The starting design is a nanobody (VHH) modelled against the helices and C-terminal tail of NAD(P)H-dependent oxidoreductase subunit E from Bacillota, or possibly one domain of it. All structures and binding effects described here come from computation, not experiment.

Target sequence: MKIEICVGSSCTMMSAMNILDYFEDWAENMRERAEEAEVEIEEIEVIPIKCRRNCKGAYDASPVVYINGEIIENANNDKILEEIFKVYDFKGLM

Starting nanobody: QVQLVESGGGLVQAGGSLRLSCTASGYISSTIVMAWYRQAPGKERELVAAILSESVTKYADSVKGRFTISRDNTKNTVSLQMDSLKPEDTAVYYCNAVDLGAPNFRKDGFWGQGTQVTVSS

Predicted complex (target, then binder):
């Protein structure tokens, strides 16, 4: 699972950095849990990216996150966790 | 800490229905996923259904259209309505709760004791 977090946006950079930090920690905790349970999991990549679009018309869509290429606008931790829940196979670690 | 109490298992004829219930002590939040797993003899434990919210659910392909997960936050209860039961659904069914926001929490105590479901032909 690839979690791409836009950190190049000029209007919500601190919010995007908080999301990046949260999900880097979240992914490491999942790897530790998988190791402890001796369970193989799908790789979790948390990637800071440059904004693919800095201004979409008059909207502030920031922060933007992509999960397996699917966009989440006005992202927060709960919206991202909701999408992770839909797409990720937890292999019983959940 | 979370404690889970399951009920509703039993013996049922193929094509019949059962309703499982699981009550969580004291804690349901927006990031808590409640789930049902099952384990048949000689098989690994598998996810049956999970619910984050009324509109955010996940089902195993083998149960889609037959099973319905729901939750009642006022009673801290998750339910699994099992319709059109097949002999292949025979297993011990376990309730599970996890906080997605803290995946390394609660190494112990996220699982119920299990309830037997037996579907006869």
């Amino acid at each position: 699972m690839k979690i791409e977090i836009c950190v190049g946006s000029s209007c919500t950079m601190m919010s995007a950095m908080n999301i990046l930090d949260y999900f880097e920690d979240w992914a490491e905790n999942m790897r530790e849990r998988a190791e402890e349970a001796e369970v193989e999991i799908e790789e979790i990549e948390v990637i800071p990216i440059k904004c693919r679009r800095n201004c979409k018309g008059a909207y502030d869509a920031s922060p933007v996150v992509y999960i397996n290429g699917e966009i989440i606008e006005n992202a927060n931790n709960d919206k991202i966790l909701e999408e992770i829940f839909k797409v990720y196979d937890f292999k019983g670690l959940m | 800490q979370v404690q889970l109490v399951e009920s509703g298992g039993g013996l049922v004829q193929a094509g019949g229905s059962l309703r499982l219930s699981c009550t969580a002590s004291g804690y349901i939040s927006s990031t808590i996923v409640m789930a049902w797993y099952r384990q048949a003899p000689g098989k690994e434990r598998e996810l049956v259904a999970a619910i984050l919210s009324e509109s955010v659910t996940k089902y195993a392909d083998s149960v889609k259209g037959r099973f319905t997960i729901s939750r009642d936050n006022t009673k801290n209860t998750v339910s699994l309505q099992m319709d059109s039961l097949k002999p292949e659904d025979t297993a011990v069914y376990y309730c599970n709760a996890v906080d997605l926001g803290a995946p390394n929490f609660r190494k112990d105590g996220f699982w119920g004791q299990g309830t037997q479901v037996t579907v006869s032909s």

Numbering runs sequentially along each chain, not by an antibody scheme. The binder's V33, A50, L52, V56, K58 and L100 gather around target F85, while binder Y37, in the framework, hydrogen-bonds to the backbone of target M94. CDR3 makes backbone hydrogen bonds to target Y22, W26 and R33, and its K107 forms a salt bridge with target E36. Each trial makes a replacement in the parent, the best design so far, and is compared with it.

## Trial 1: V98T

What happens when V98T puts a hydroxyl group near the start of CDR3?

Predicted affinity increases, and this design becomes the parent. Threonine has nearly the shape of valine, and both rest against target M94. The position accepts a more polar side chain, but the unchanged contact does not explain the gain.

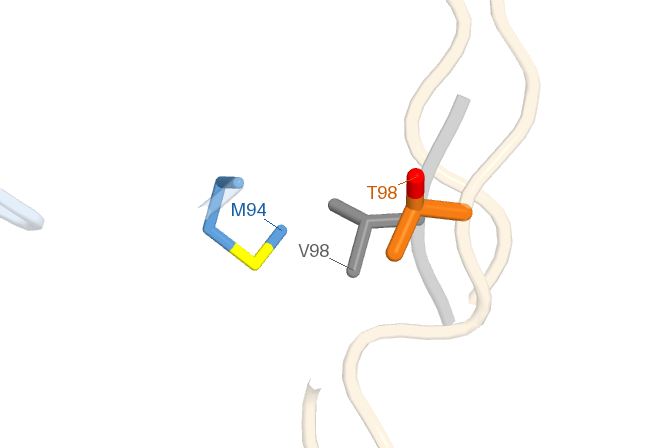
V98T beside target M94, with the old side chain in gray, the new one in orange and the target in blue. Here and below, any dashes link polar atoms that lie close in one sampled model; the description keeps to bonds found in a majority of the models.

## Trial 2: L100G

How does L100G, which removes a CDR3 side chain, affect the design?

The modelled interaction gets much weaker, so leucine stays. It lies against target L81, F85, F90 and M94, with its backbone hydrogen-bonded to target W26. With glycine, the binder cannot be placed reliably, which suggests that filling this hydrophobic patch helps anchor it.

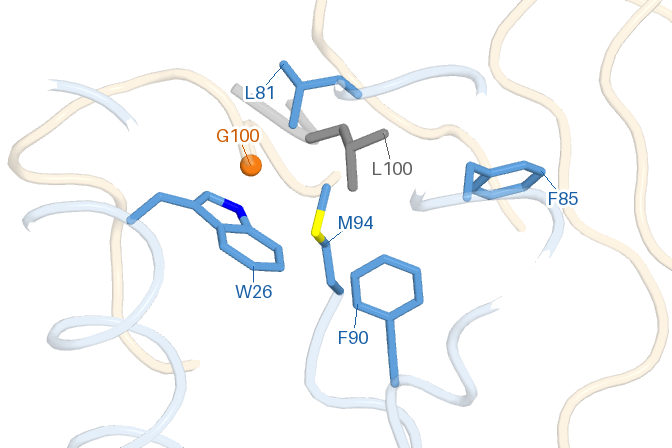
L100G with target W26, L81, F85, F90 and M94.

## Trial 3: L100F

What about an aromatic ring at the same position, L100F?

This variant is predicted to bind more weakly and is set aside. Phenylalanine keeps all of leucine's contacts and also presses against target W26 and I84. Touching more residues need not mean fitting better, and the ring may be too bulky or rigid for a space that suits leucine.

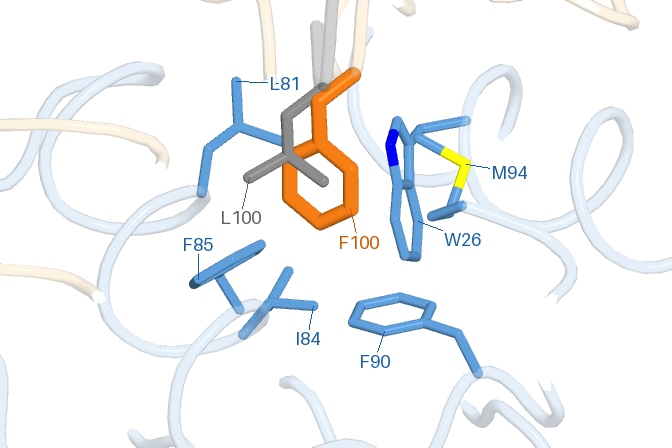
L100F among target W26, L81, I84, F85, F90 and M94.

## Trial 4: A102Y

Does enlarging a small CDR3 residue with A102Y make a difference?

The modelled interface improves, and the replacement is carried forward. Alanine has no stable contact, and tyrosine only grazes target Y22. Further along the loop, binder N104 gains a hydrogen bond to target E32, and binder K107 settles against target E36. The benefit may therefore come from how the loop sits.

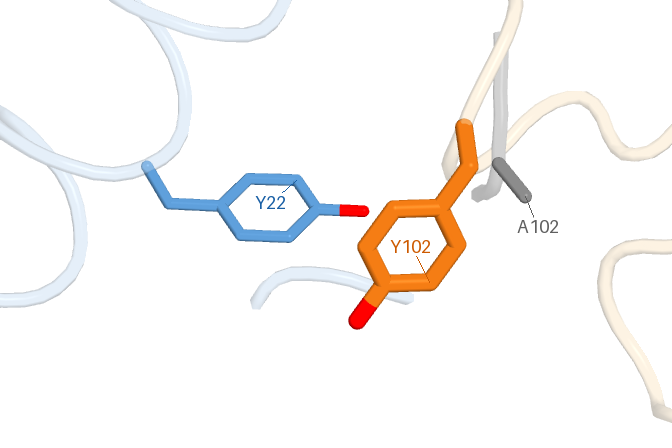
A102Y near target Y22.

## Trial 5: D108W

What follows when D108W trades an acid late in CDR3 for a large ring?

The calculation disfavors it, and the parent stands. Either side chain only brushes target R33. However, binder N104 loses its contacts with target N29 and E32, and the hydrogen bond from binder Y37 moves from the backbone of target G92 to that of M94. The bulk seems to disturb other contacts without adding a useful one.

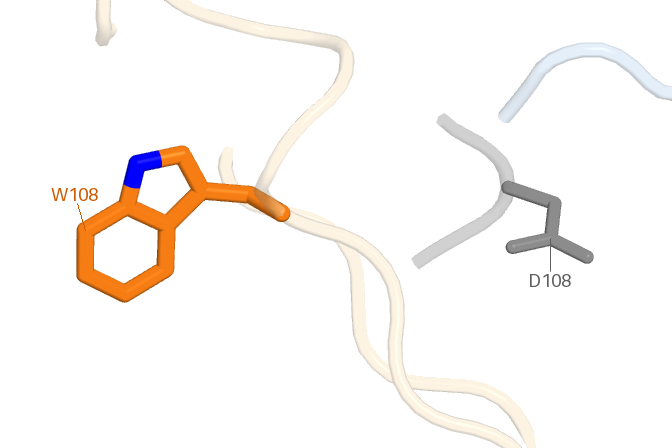
D108W, with the old binder laid onto the new pose and no target residue close enough to draw.

## Trial 6: K58L

How does the design respond to K58L, a hydrophobic replacement in CDR2?

Predicted affinity decreases, and lysine is retained. It lies along target F85 and K86 and donates hydrogen bonds to the backbone of target F85 and Y88. Leucine's side chain cannot make these bonds and merely skims target K91 and M94. The pose shifts, separating binder A50 from target F85 and binder T98 from target M94, though other contacts form. Lysine probably helps set the binder's orientation.

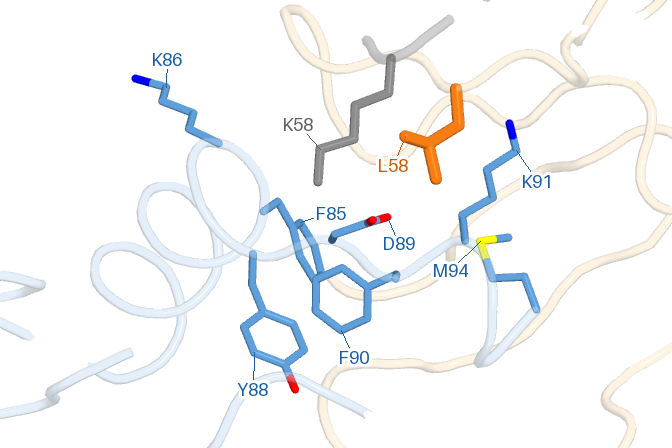
K58L with target F85, K86, Y88, D89, F90, K91 and M94.

## Trial 7: N104L

What does N104L do by exchanging a CDR3 amide for a hydrocarbon?

It makes the modelled interaction weaker and is dropped. Asparagine touches target N29 and hydrogen-bonds to target E32, whereas leucine finds no lasting partner. The neighbouring binder P103 also loses contact with target N29. This polar stretch of helix appears to offer leucine little.

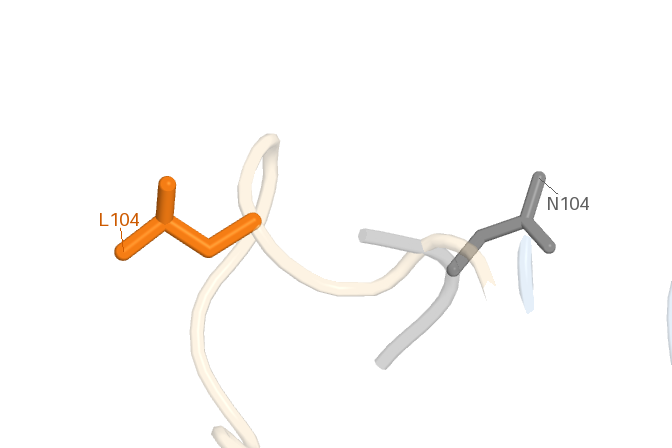
N104L, with the old binder overlaid on the new pose and no target residue near enough to show.

## Trial 8: N104E

And if the same position becomes acidic, through N104E?

The modelled interface deteriorates, so asparagine remains. Glutamate hydrogen-bonds to target N29, but the bond to target E32 is gone. Its extra length may fit poorly, and its negative charge may be repelled by that of target E32.

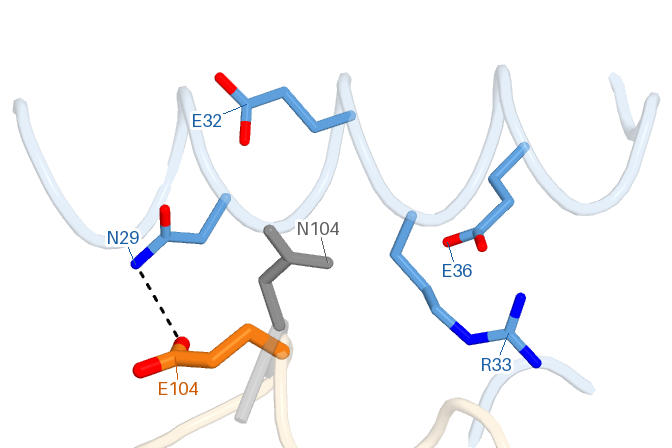
N104E with target N29, E32, R33 and E36.

## Trial 9: T57W

What is the effect of T57W, a much larger side chain in CDR2?

Predicted affinity is essentially unchanged, and the parent keeps threonine. Both residues make only glancing contact with target F85. Although its neighbours in the binder, V56 and K58, engage the target, this side chain seems to contribute little.

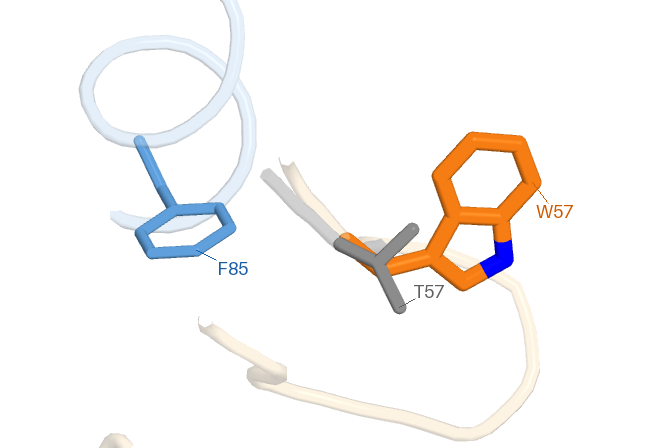
T57W near target F85.

## Trial 10: D108G

What happens when D108G removes the acidic side chain late in CDR3?

The design is predicted to bind more tightly and becomes the parent. Glycine, like aspartate, hardly meets target R33. Elsewhere, binder Y37 gains a hydrogen bond to the backbone of target L93, binder L47 meets target G92, and binder N104 rests against target E32. Binder K107 gives up a backbone hydrogen bond to target R33. Glycine's small size or flexibility may let the framework settle against the target's tail.

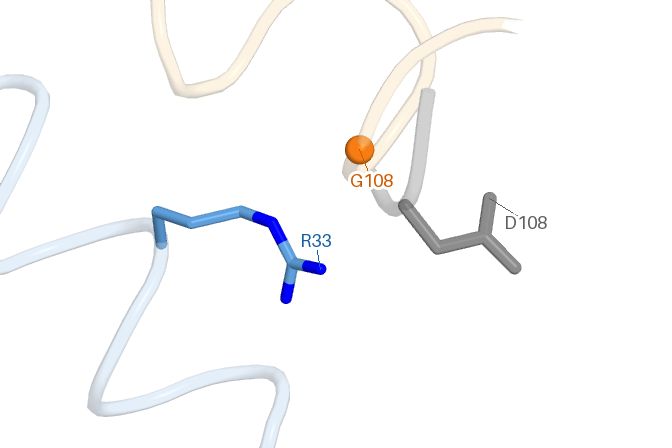
D108G near target R33.

## Trial 11: G108Y

How does a tyrosine fare in place of that glycine, as G108Y?

It is strongly disfavored by the calculation, and glycine stays. The faint contact with target R33 does not persist, and the newly gained contacts with target L93, G92 and E32 disappear. Together with the tryptophan result, this suggests that bulk here interferes with seating the binder.

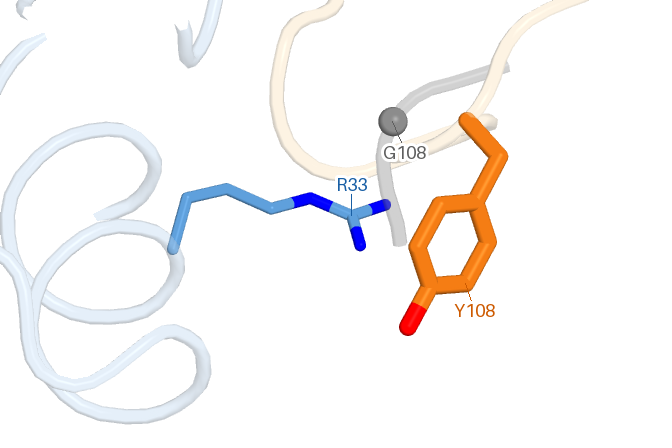
G108Y with target R33.

## Trial 12: G109I

What if the next CDR3 residue gains a branched side chain, through G109I?

Predicted affinity decreases sharply, leaving the parent as it is. Isoleucine reaches target R33, where glycine has no stable contact. But binder Y37 and L47 lose their hold on target G92 and L93, and the tyrosine bonds to the backbone of target M94 instead. A stiffer, bulkier loop base may cost more than the new contact provides.

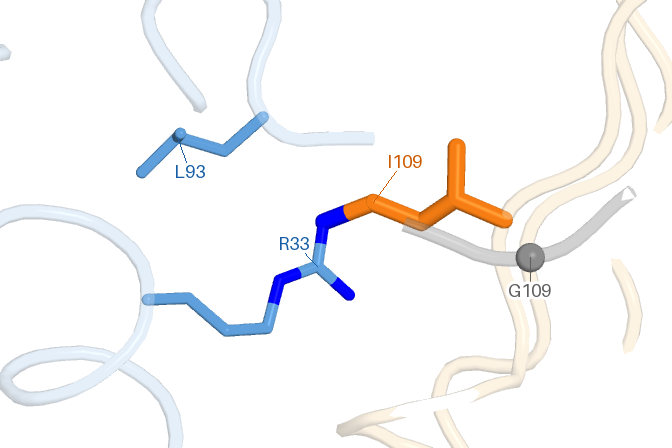
G109I with target R33 and L93.

## Trial 13: N104F

How does N104F, an aromatic replacement in the middle of CDR3, compare with the parent?

It is predicted to bind far more weakly and is not kept. Asparagine sits against target N29, E32 and R33, while phenylalanine lies against target M30 and R33. The binder framework also loses its contacts with target G92 and L93. The ring apparently finds a different resting place at the expense of the wider fit.

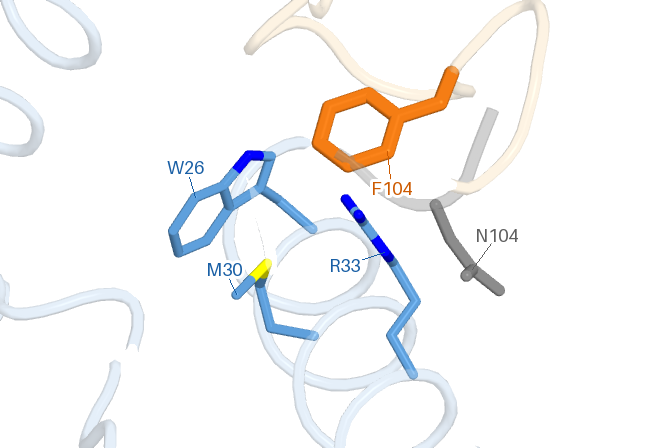
N104F with target W26, M30 and R33, the old binder laid onto the new pose.

## Trial 14: K107Y

What comes of K107Y, which swaps a positive charge in CDR3 for a ring?

The modelled interface deteriorates greatly, so lysine remains. In this parent it only brushes target R33 and E36, and tyrosine makes no persistent contact. The binder's Y37, L47 and N104 lose their respective contacts with target L93, G92 and E32. Lysine's charge may suit the nearby acidic residues, but its light contacts do not explain so large an effect.

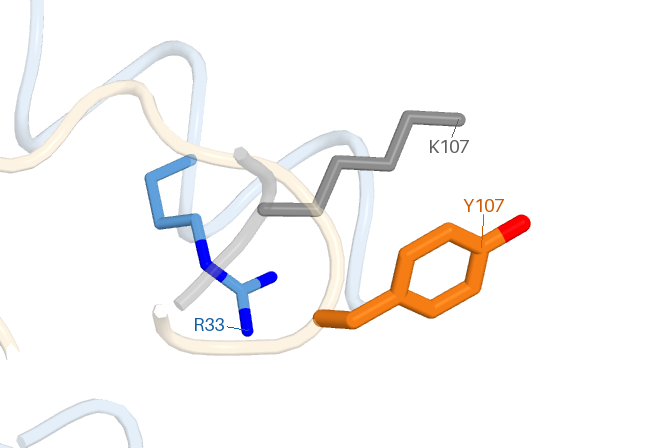
K107Y near target R33, with the old binder superimposed on the new pose.

## Trial 15: P103E

What happens when P103E replaces the CDR3 proline with an acid?

The modelled interaction gets much weaker, and proline is retained. Its ring nestles against target W26, N29 and M30, whereas glutamate finds no stable partner. Binder F105 now meets target W26, but the framework contacts with target G92 and L93 are lost. Proline probably supplies both a compact nonpolar surface and a constraint on the loop's shape.

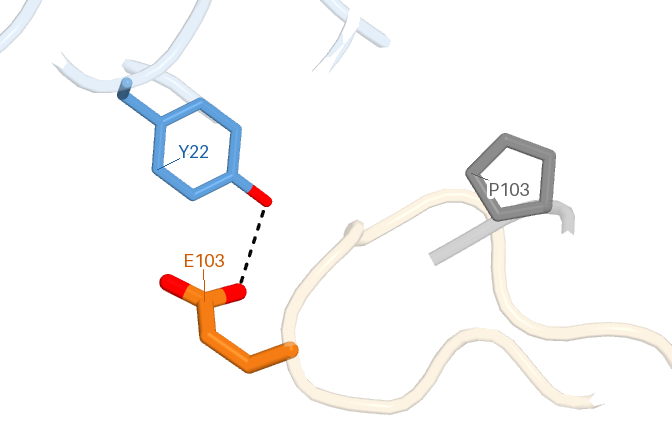
P103E with target Y22, the old binder laid onto the new pose.

## Trial 16: L52I

Does moving a side-chain branch in CDR2, with L52I, change anything?

Predicted affinity decreases, and the parent is unchanged. Both isomers touch target E82 and F85, so the local contacts do not explain the result. Binder Y102 gains contacts with target Y22 and D25, while the framework loses those with target G92 and L93. The different branching may tilt the binder away from the tail.

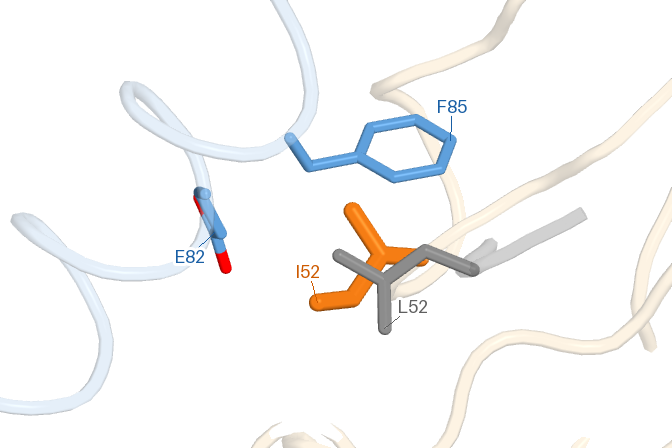
L52I against target E82 and F85.

## Trial 17: L100I

How does the same exchange play out in CDR3, as L100I?

The calculation strongly disfavors it, and leucine stays. Isoleucine keeps the backbone hydrogen bond to target W26 and the contact with target L81, but trades target F85 and F90 for M94. The framework contacts with target G92 and L93 also go. Alongside glycine and phenylalanine, this points to a site that selects for shape as well as hydrophobicity.

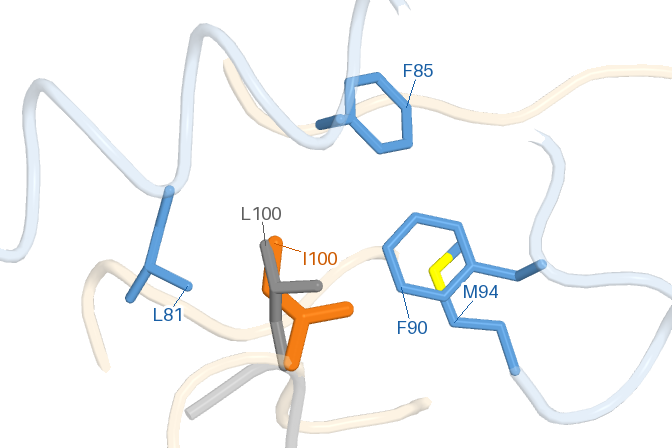
L100I among target L81, F85, F90 and M94.

## Trial 18: N104W

What does the largest aromatic side chain do in the middle of CDR3, as N104W?

The variant is predicted to bind much more weakly and is set aside. Tryptophan keeps none of asparagine's contacts with target N29, E32 and R33. Binder Y102 picks up target Y22, D25 and W26, while the framework lets go of target G92 and L93. Every replacement tried here is larger than asparagine, which suggests a preference for a compact polar residue.

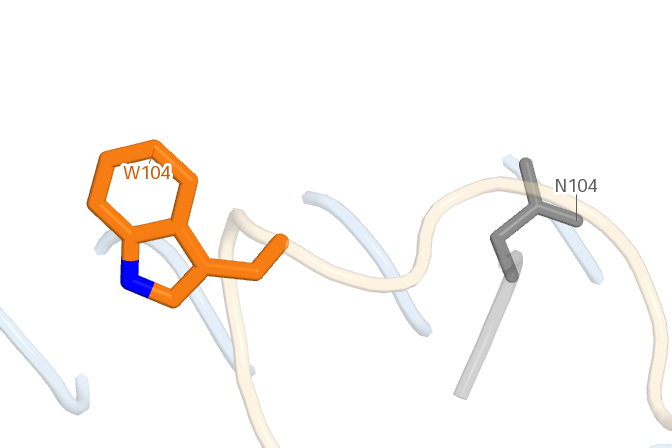
N104W, with the old binder overlaid on the new pose and no target residue close enough to draw.

## The resulting design

The best design carries V98T/A102Y/D108G. It is predicted to bind far more tightly than the start, with moderate confidence in its modelled interface.

Its sequence: QVQLVESGGGLVQAGGSLRLSCTASGYISSTIVMAWYRQAPGKERELVAAILSESVTKYADSVKGRFTISRDNTKNTVSLQMDSLKPEDTAVYYCNATDLGYPNFRKGGFWGQGTQVTVSS

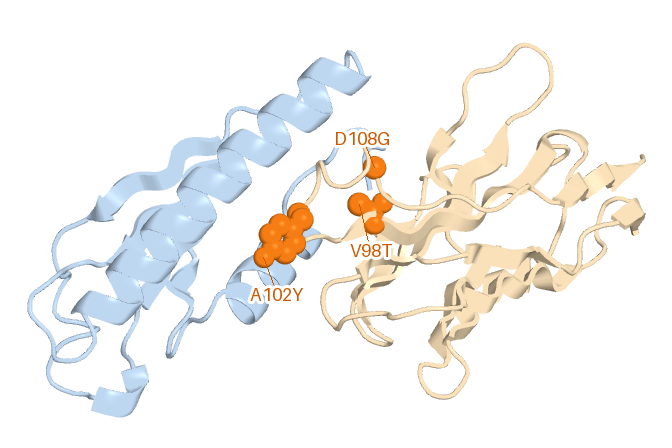
The whole final complex, with the target in pale blue, the binder in pale orange and the side chains that differ from the start as orange spheres.

## What does this target want from a binder?

The predictions favor a close hydrophobic fit around target F85, supplied by binder V33, A50, L52, V56 and L100. Leucine is preferred at binder positions 52 and 100, even over isoleucine. Beside this patch, they favor side chains that hydrogen-bond to the target's backbone: binder K58 to target F85 and Y88, and binder Y37 to target G92 and L93. Threonine is preferred to valine at binder position 98, next to target M94.

Along the target helix spanning W26 to E36, the calculation favors binder P103, the small polar N104 and the charged K107. It also prefers tyrosine at binder position 102 and glycines at 108 and 109, which make little direct contact and may act through the loop's shape.

The predictions argue against bulk at binder positions 104, 108 and 109, and against reshaping either leucine. Many disfavored replacements also cost the framework its contacts with target G92 and L93, so a new local contact is best judged by what happens across the whole interface.